Scientist: The target is a DUF952 domain-containing protein from Alphaproteobacteria.

Target sequence: MGQVIYKILTVEADAQLQRDASLTQAGIDAADGYIHFSDAAQLETTLEAHFAGHDDLIILAVDAAACGAALRWEPSRDEVLFPHLYGPLKEEMVGARLRLNAARDGLSAFLNGAVA

Starting binder: QPVSREEAYQRLDERFRRLYEEARALLAGMEFPSEREARRARRRLVRDYRRGYPAEVRRVEERAAEAAR

Co-folded model of the target and the binder:
């Protein structure tokens, strides 16, 4: 039971991930060269800062161990480590999903269930 | 009781992260003559982490390959 990390997707990006079993960094995260993830505390901050009022989001829960060596924890804002995936996000990495509305119904329960 | 390469990378990654986080916490609790010097210390820590982690991963791979002979 490794650490759980989270990715915010639009419904459209999640649908593409399920269709293709894979989703590249393009169209998810801009020209960073990796896919940004969050731990539980970072996720809530990210939702407030960048997704306020958005109402058709999918939150993916991913086991960090499932990402293998492509996952790097790197210093970013305020020198805090954030998980960065250098490679495609694959459907097989996804452990759970939450459909998240603007009211954030179910988010606390989802994050608590991912932490054991 | 050998560990797979993937498990070894994960264990090494966790150790580097823990050390970094502990060092960052220590720096945050230290007194510095100025905020500029405090930031310089934190940037030094970031630089050391960025340089040390990839180099250590490579060393571990090379030692594991030698041990498998």
């Amino acid at each position: 039971m490794g650490q759980v990390i989270y990715k915010i997707l639009t419904v459209e990006a999640d649908a593409q991930l399920q269709r293709d079993a894979s989703l590249t960094q393009a169209g998810i995260d801009a020209a960073d060269g990796y896919i940004h993830f969050s731990d539980a505390a970072q996720l809530e901050t990210t939702l407030e800062a960048h997704f306020a009022g958005h109402d058709d989001l999918i939150i993916l829960a991913v086991d960090a161990a499932a990402c293998g060596a492509a996952l790097r924890w790197e210093p970013s804002r305020d020198e805090v480590l954030f998980p960065h995936l250098y490679g495609p996000l694959k459907e097989e990495m996804v452990g759970a999903r939450l459909r998240l509305n603007a009211a954030r119904d179910g988010l606390s329960a989802f994050l608590n269930g991912a932490v054991a | 009781q050998p560990v797979s390469r993937e498990e070894a990378y994960q264990r090494l990654d966790e150790r580097f992260r823990r050390l970094y986080e502990e060092a960052r916490a220590l720096l945050a609790g230290m007194e510095f003559p100025s905020e500029r010097e405090a930031r310089r210390a934190r940037r030094r820590l970031v630089r050391d982490y960025r340089r040390g982690y990839p180099a250590e991963v490579r060393r571990v791979e090379e030692r594991a390959a030698e041990a498998a002979r």

Colleague: The structures and outcomes we discuss are a model's predictions, unverified by measurement.

Scientist: What is the net effect of the binder mutations Arg24Tyr and Val46Ala?

Colleague: A predicted gain in binding, so this becomes the baseline. In the first helix, Tyr24 keeps arginine's hydrogen bond to the target's Asp78 backbone and its contact with Glu79, and adds packing on Val80. In the second, Ala46 still touches target Pro75 and Glu79. Binder Arg42, Arg43 and Arg50 gain packing on that pair, perhaps because alanine leaves room, while Tyr53 leaves target Arg72. Neither mutation can take sole credit.

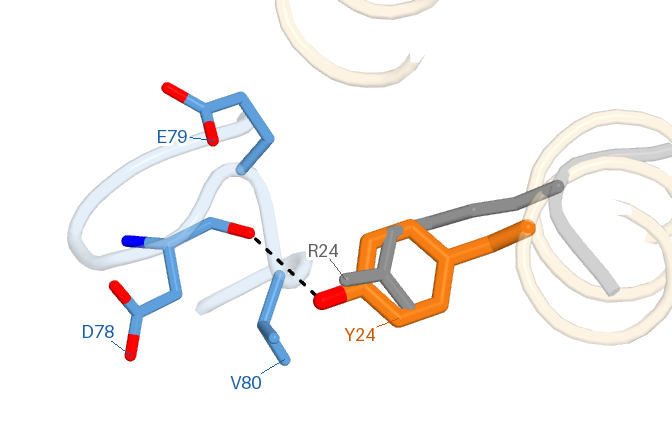
Arg24Tyr beside target Asp78, Glu79 and Val80, with the old side chain gray, the new one orange and target residues blue. Dashes in these pictures mark polar contacts in a single prediction; some don't hold up in repeat predictions, and the text doesn't count them.

Scientist: With Arg43Leu and Arg50Met, does the binder hold on as well?

Colleague: No, it is predicted to hold far less well, with no reliable placement on the target. Arg43 forms a salt bridge with target Glu79, and Arg50 hydrogen-bonds to the target's Pro75 backbone. Neither hydrophobic replacement can supply those bonds, which may explain the loss.

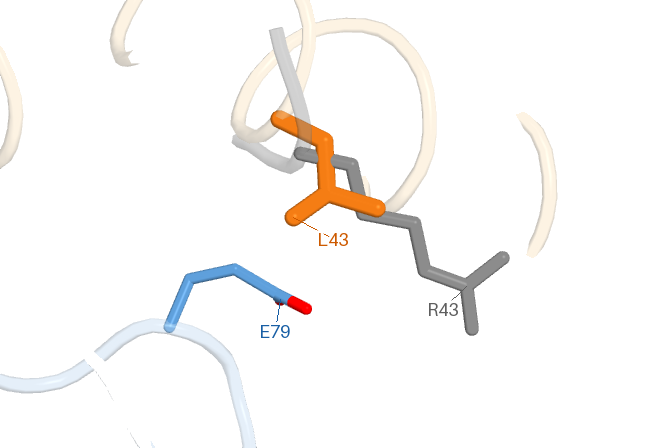
Arg43Leu, overlaid on the baseline's pose, near target Glu79.

Scientist: Do Tyr20Phe and Ala46Arg compromise recognition?

Colleague: Yes, severely in the model, which finds no convincing complex. Tyr20 lies against target Pro75 and Leu81 and hydrogen-bonds to the Glu79 backbone. Phenylalanine lacks the hydroxyl for that bond, and arginine may crowd the spot Ala46 occupies.

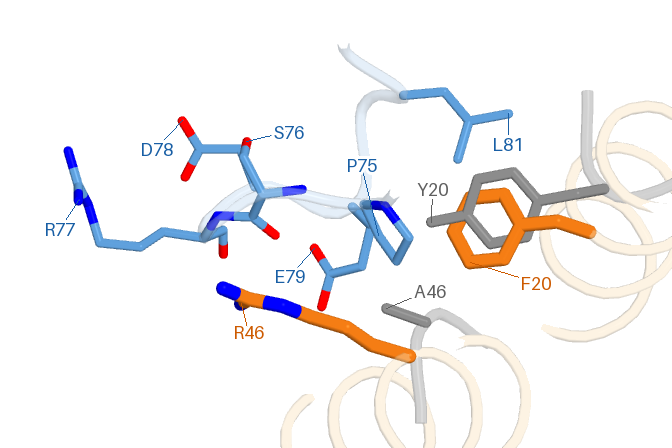
Ala46Arg and Tyr20Phe with target Pro75 through Glu79, and Leu81.

Scientist: What do Asp13Asn, Tyr53His and Arg63Glu do to binding?

Colleague: They bring a large predicted loss and leave the binding mode uncertain. None of these positions touches the target consistently in the baseline, so contacts don't explain it.

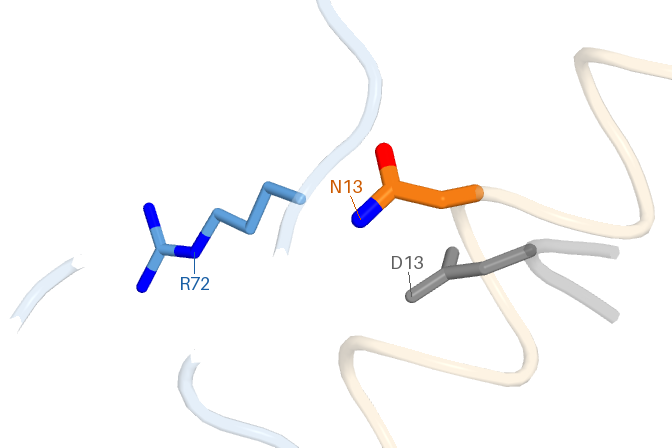
Asp13Asn, overlaid on the baseline's pose, near target Arg72.

Scientist: Does the hold survive Tyr9Leu, Asp13Asn and Glu31Asp?

Colleague: Yes, it is predicted to be far better, and all three join the baseline. The old residues make no lasting contact. Now Leu9 packs on target Ala69, and Asn13 hydrogen-bonds to the backbone of target Ala69 and Leu71. Binder Glu6 gains a bond to that Ala69 backbone, and Gln10 settles against target Gly68 and Ala69. Asp31, in a loop, stays out of the interface.

Unlike aspartate, asparagine can donate hydrogen bonds to backbone carbonyls, which plausibly helps anchor the first helix. But it also appears in the previous round, so its companions evidently matter.

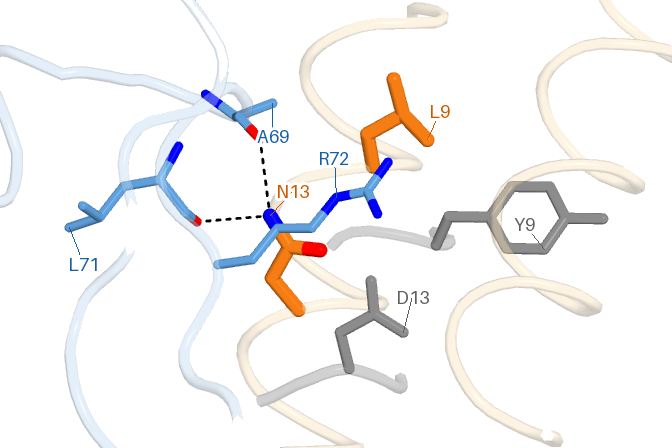
Asp13Asn and Tyr9Leu with target Ala69, Leu71 and Arg72.

Scientist: Is recognition impaired by Leu9Glu and Glu21Pro?

Colleague: Yes, predicted recognition falls sharply, with no dependable fit. Glutamate puts a charge where Leu9 meets the methyl group of target Ala69. Proline replaces a residue resting on target Leu81 and probably disturbs the first helix, since it has no backbone NH to donate.

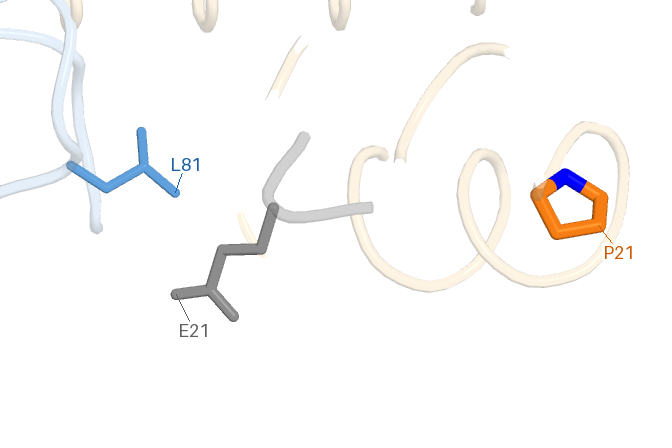
Glu21Pro, overlaid on the baseline's pose, near target Leu81.

Scientist: What is the net result of Gln10Ile and Leu26Glu?

Colleague: A gain in predicted binding, and both carry forward. Ile10 covers the same target residues as glutamine, Gly68 and Ala69, and a nonpolar side chain may suit that small loop patch better. Position 26 makes no regular contact either way, though it could contribute indirectly.

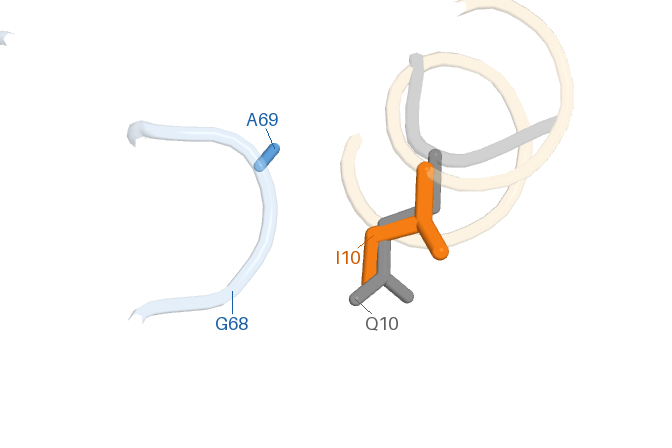
Gln10Ile against target Gly68 and Ala69.

Scientist: Does a variant with Glu6Ile and Tyr24Phe hold on as well?

Colleague: No, its modelled hold is much weaker. Ile6 only grazes target Ala69 and loses glutamate's backbone bond there. Phe24 still packs on target Glu79 and Val80 but, lacking a hydroxyl, loses the bond to the Asp78 backbone. The helix thus gives up a polar anchor at each end of its contact surface.

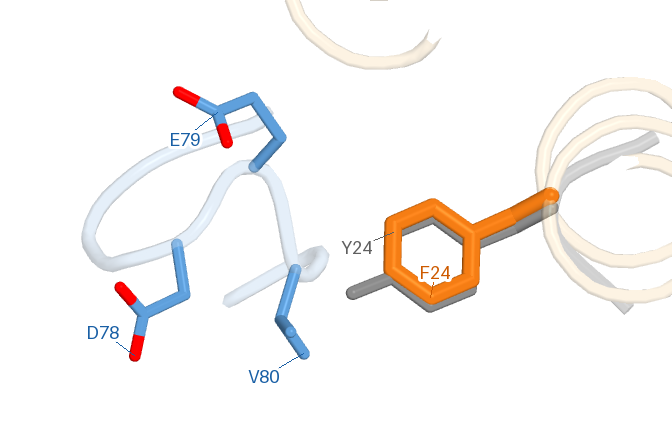
Tyr24Phe beside target Asp78, Glu79 and Val80.

Scientist: Do Gln1Asn and Glu6Asp hurt recognition?

Colleague: No, predicted recognition is about the same, and the baseline stands. Position 1 has no stable contact before or after. The shorter Asp6 touches target Ala69 without the hydrogen bond. That bond therefore looks dispensable, suggesting the previous loss owes more to Tyr24's hydroxyl or to reduced packing at position 6.

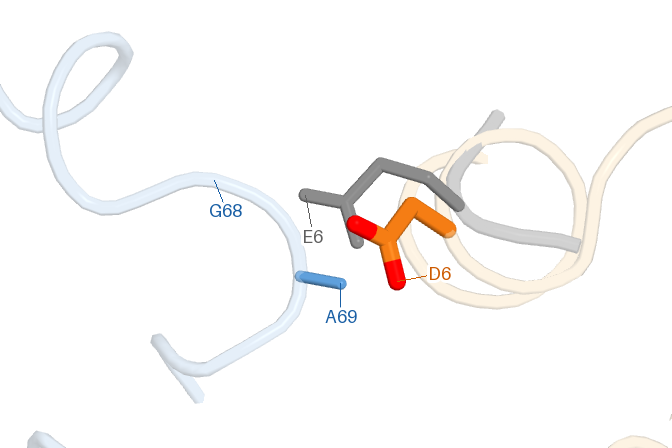
Glu6Asp near target Gly68 and Ala69.

Scientist: How does binding change with Glu6Tyr and Arg43Leu?

Colleague: There is a net predicted loss. Tyr6 spreads over target Gly68 and Ala69 but drops the backbone bond. Leu43 touches target Glu79 as arginine does, yet offers no opposite charge. Removing an acid at one position or a base at the other could be the cost, even with packing preserved.

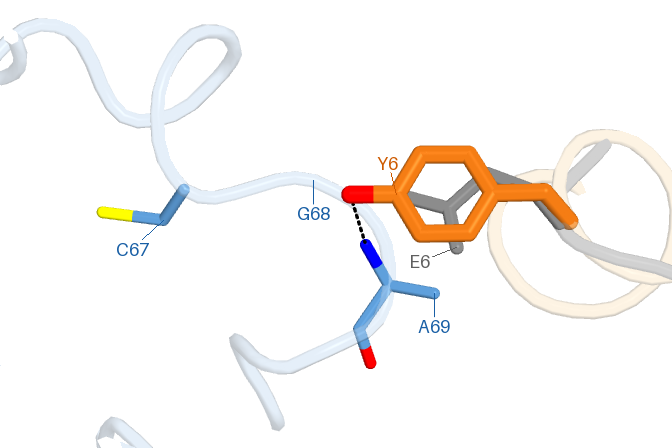
Glu6Tyr with target Cys67, Gly68 and Ala69.

Scientist: Is the hold maintained with Asn13Ile and Arg17Val?

Colleague: No, it is expected to be far weaker, and no trustworthy arrangement emerges. Isoleucine cannot make Asn13's bonds to the target backbone. Arg17 hydrogen-bonds to target Gln3 and lies along Trp73 and Leu81, and valine is probably too short, as well as nonpolar, to replace it.

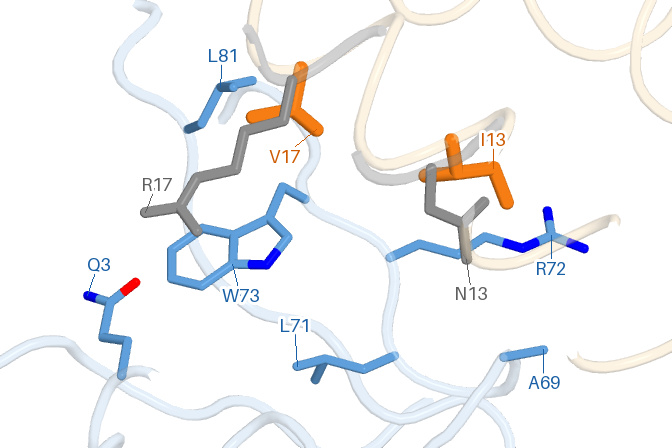
Arg17Val and Asn13Ile, overlaid on the baseline's pose, with target Gln3, Ala69, Leu71, Arg72, Trp73 and Leu81.

Scientist: Does recognition suffer with Asn13Leu and Tyr49Trp?

Colleague: Yes, greatly, by prediction. Leu13 touches target Ala69 but forfeits both backbone bonds. Tyr49 bonds to the target's Trp73 backbone and packs on Pro75 and Leu81, whereas Trp49 meets only Glu74 and Pro75. Binder Glu6, Arg50 and Tyr53 also lose packing, the last having regained target Arg72 in the baseline. The larger ring may be displacing the binder.

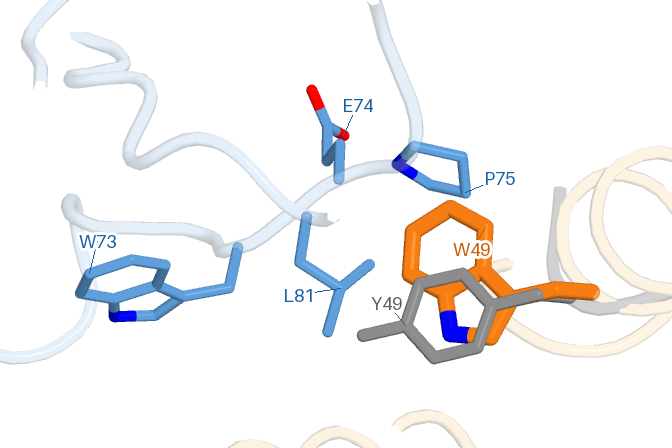
Tyr49Trp with target Trp73, Glu74, Pro75 and Leu81.

Scientist: What is the overall effect of Arg43Tyr and Ala46Gln?

Colleague: A loss in computed binding. Tyr43 gives up arginine's contact with target Glu79, while Gln46 keeps alanine's partners. Binder Arg50 gains a bond to the target's Ser76 backbone, but Tyr24 trades its Asp78 bond for one to Glu79 and leaves Val80. The extra bulk may rearrange this corner unfavorably.

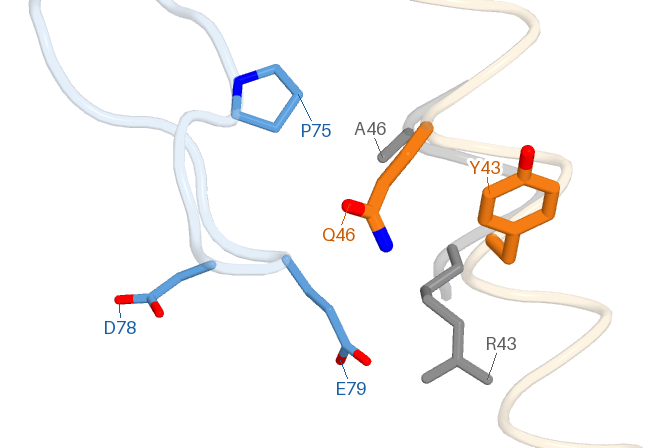
Ala46Gln and Arg43Tyr with target Pro75, Asp78 and Glu79.

Scientist: With Glu6His and Ala46Glu, does it still hold as well?

Colleague: No, the predicted hold is far poorer, with no clear docking position. Histidine replaces the glutamate on target Ala69, and Glu46 would put a larger, negative side chain beside target Glu79. Crowding and repulsion are plausible, though the two mutations aren't separated.

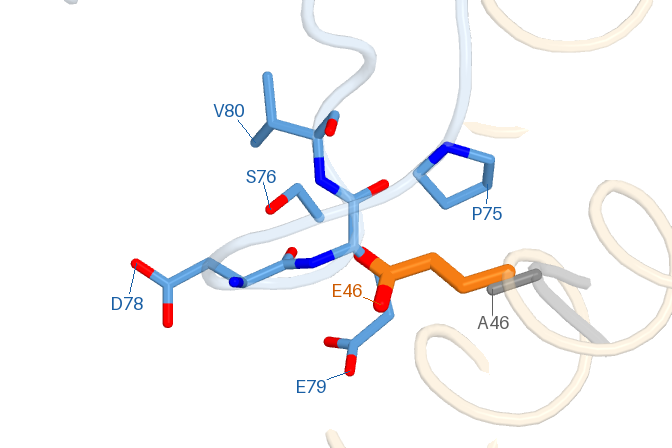
Ala46Glu, overlaid on the baseline's pose, with target Pro75, Ser76, Asp78, Glu79 and Val80.

Scientist: Do Arg11Gln and Phe16Met compromise recognition?

Colleague: No, it is essentially unaffected in the model, and we keep the baseline. Both sit in the first helix without engaging the target, before or after, which probably explains the tolerance.

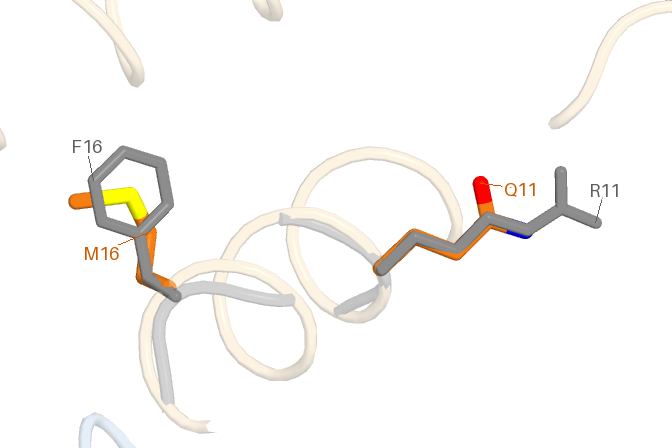
Arg11Gln and Phe16Met, with no target residue near enough to draw.

Scientist: What is the net effect of Glu6Ser, Arg17Glu and Glu21Gln?

Colleague: Predicted binding declines. Ser6 hardly reaches target Ala69. Glu17 keeps target Trp73 but loses Leu81 and the bond to Gln3, and binder Asn13 loses its bond to target Leu71. Gln21 still rests on target Leu81, so the shortened side chains at 6 and 17 are the likelier causes.

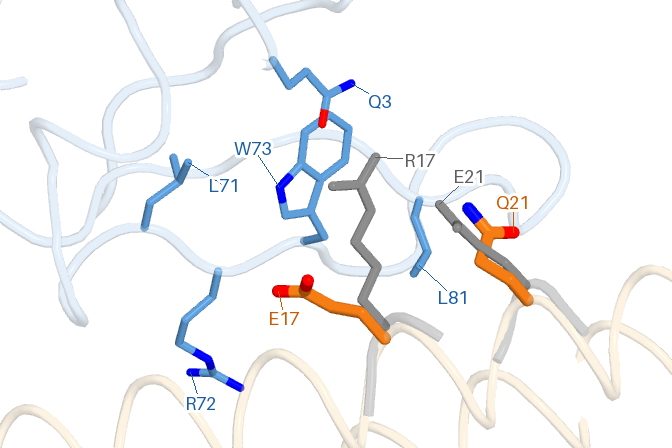
Arg17Glu and Glu21Gln with target Gln3, Leu71, Arg72, Trp73 and Leu81.

Scientist: Which design comes out best?

Colleague: The one carrying Tyr9Leu, Gln10Ile, Asp13Asn, Arg24Tyr, Leu26Glu, Glu31Asp and Val46Ala. It is predicted to bind far better than the start, with a confidently modelled interface.

Its sequence is: QPVSREEALIRLNERFRRLYEEAYAELAGMDFPSEREARRARRRLARDYRRGYPAEVRRVEERAAEAAR

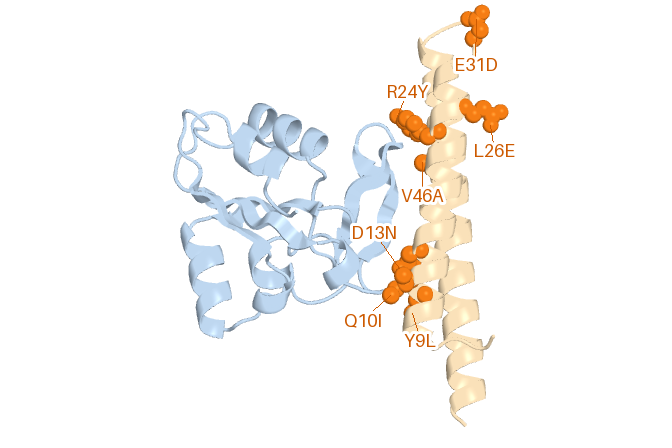
The final complex, with the target pale blue, the binder pale orange and side chains that differ from the start as orange spheres.

Scientist: So what does this target want from a binder?

Colleague: The predictions favor hydrogen bonds to its exposed backbone, surrounded by close packing. On the binder, that means Asn13 for target Ala69 and Leu71, and tyrosines at 20, 24 and 49 for the backbone of target Glu79, Asp78 and Trp73, respectively. Nonpolar Leu9 and Ile10 suit the target's Gly68–Ala69 loop, with either acidic residue at binder position 6. Long Arg17 spans target Gln3, Trp73 and Leu81. Around target Pro75 and Glu79, they favor a small residue at binder position 46, flanked by arginines at 42, 43 and 50.

They argue against hydrophobic replacements for Asn13 or the interface arginines, removing the tyrosine hydroxyls, enlarging positions 46 or 49, and putting proline within the first helix. Since every round combines mutations, these preferences remain inferences.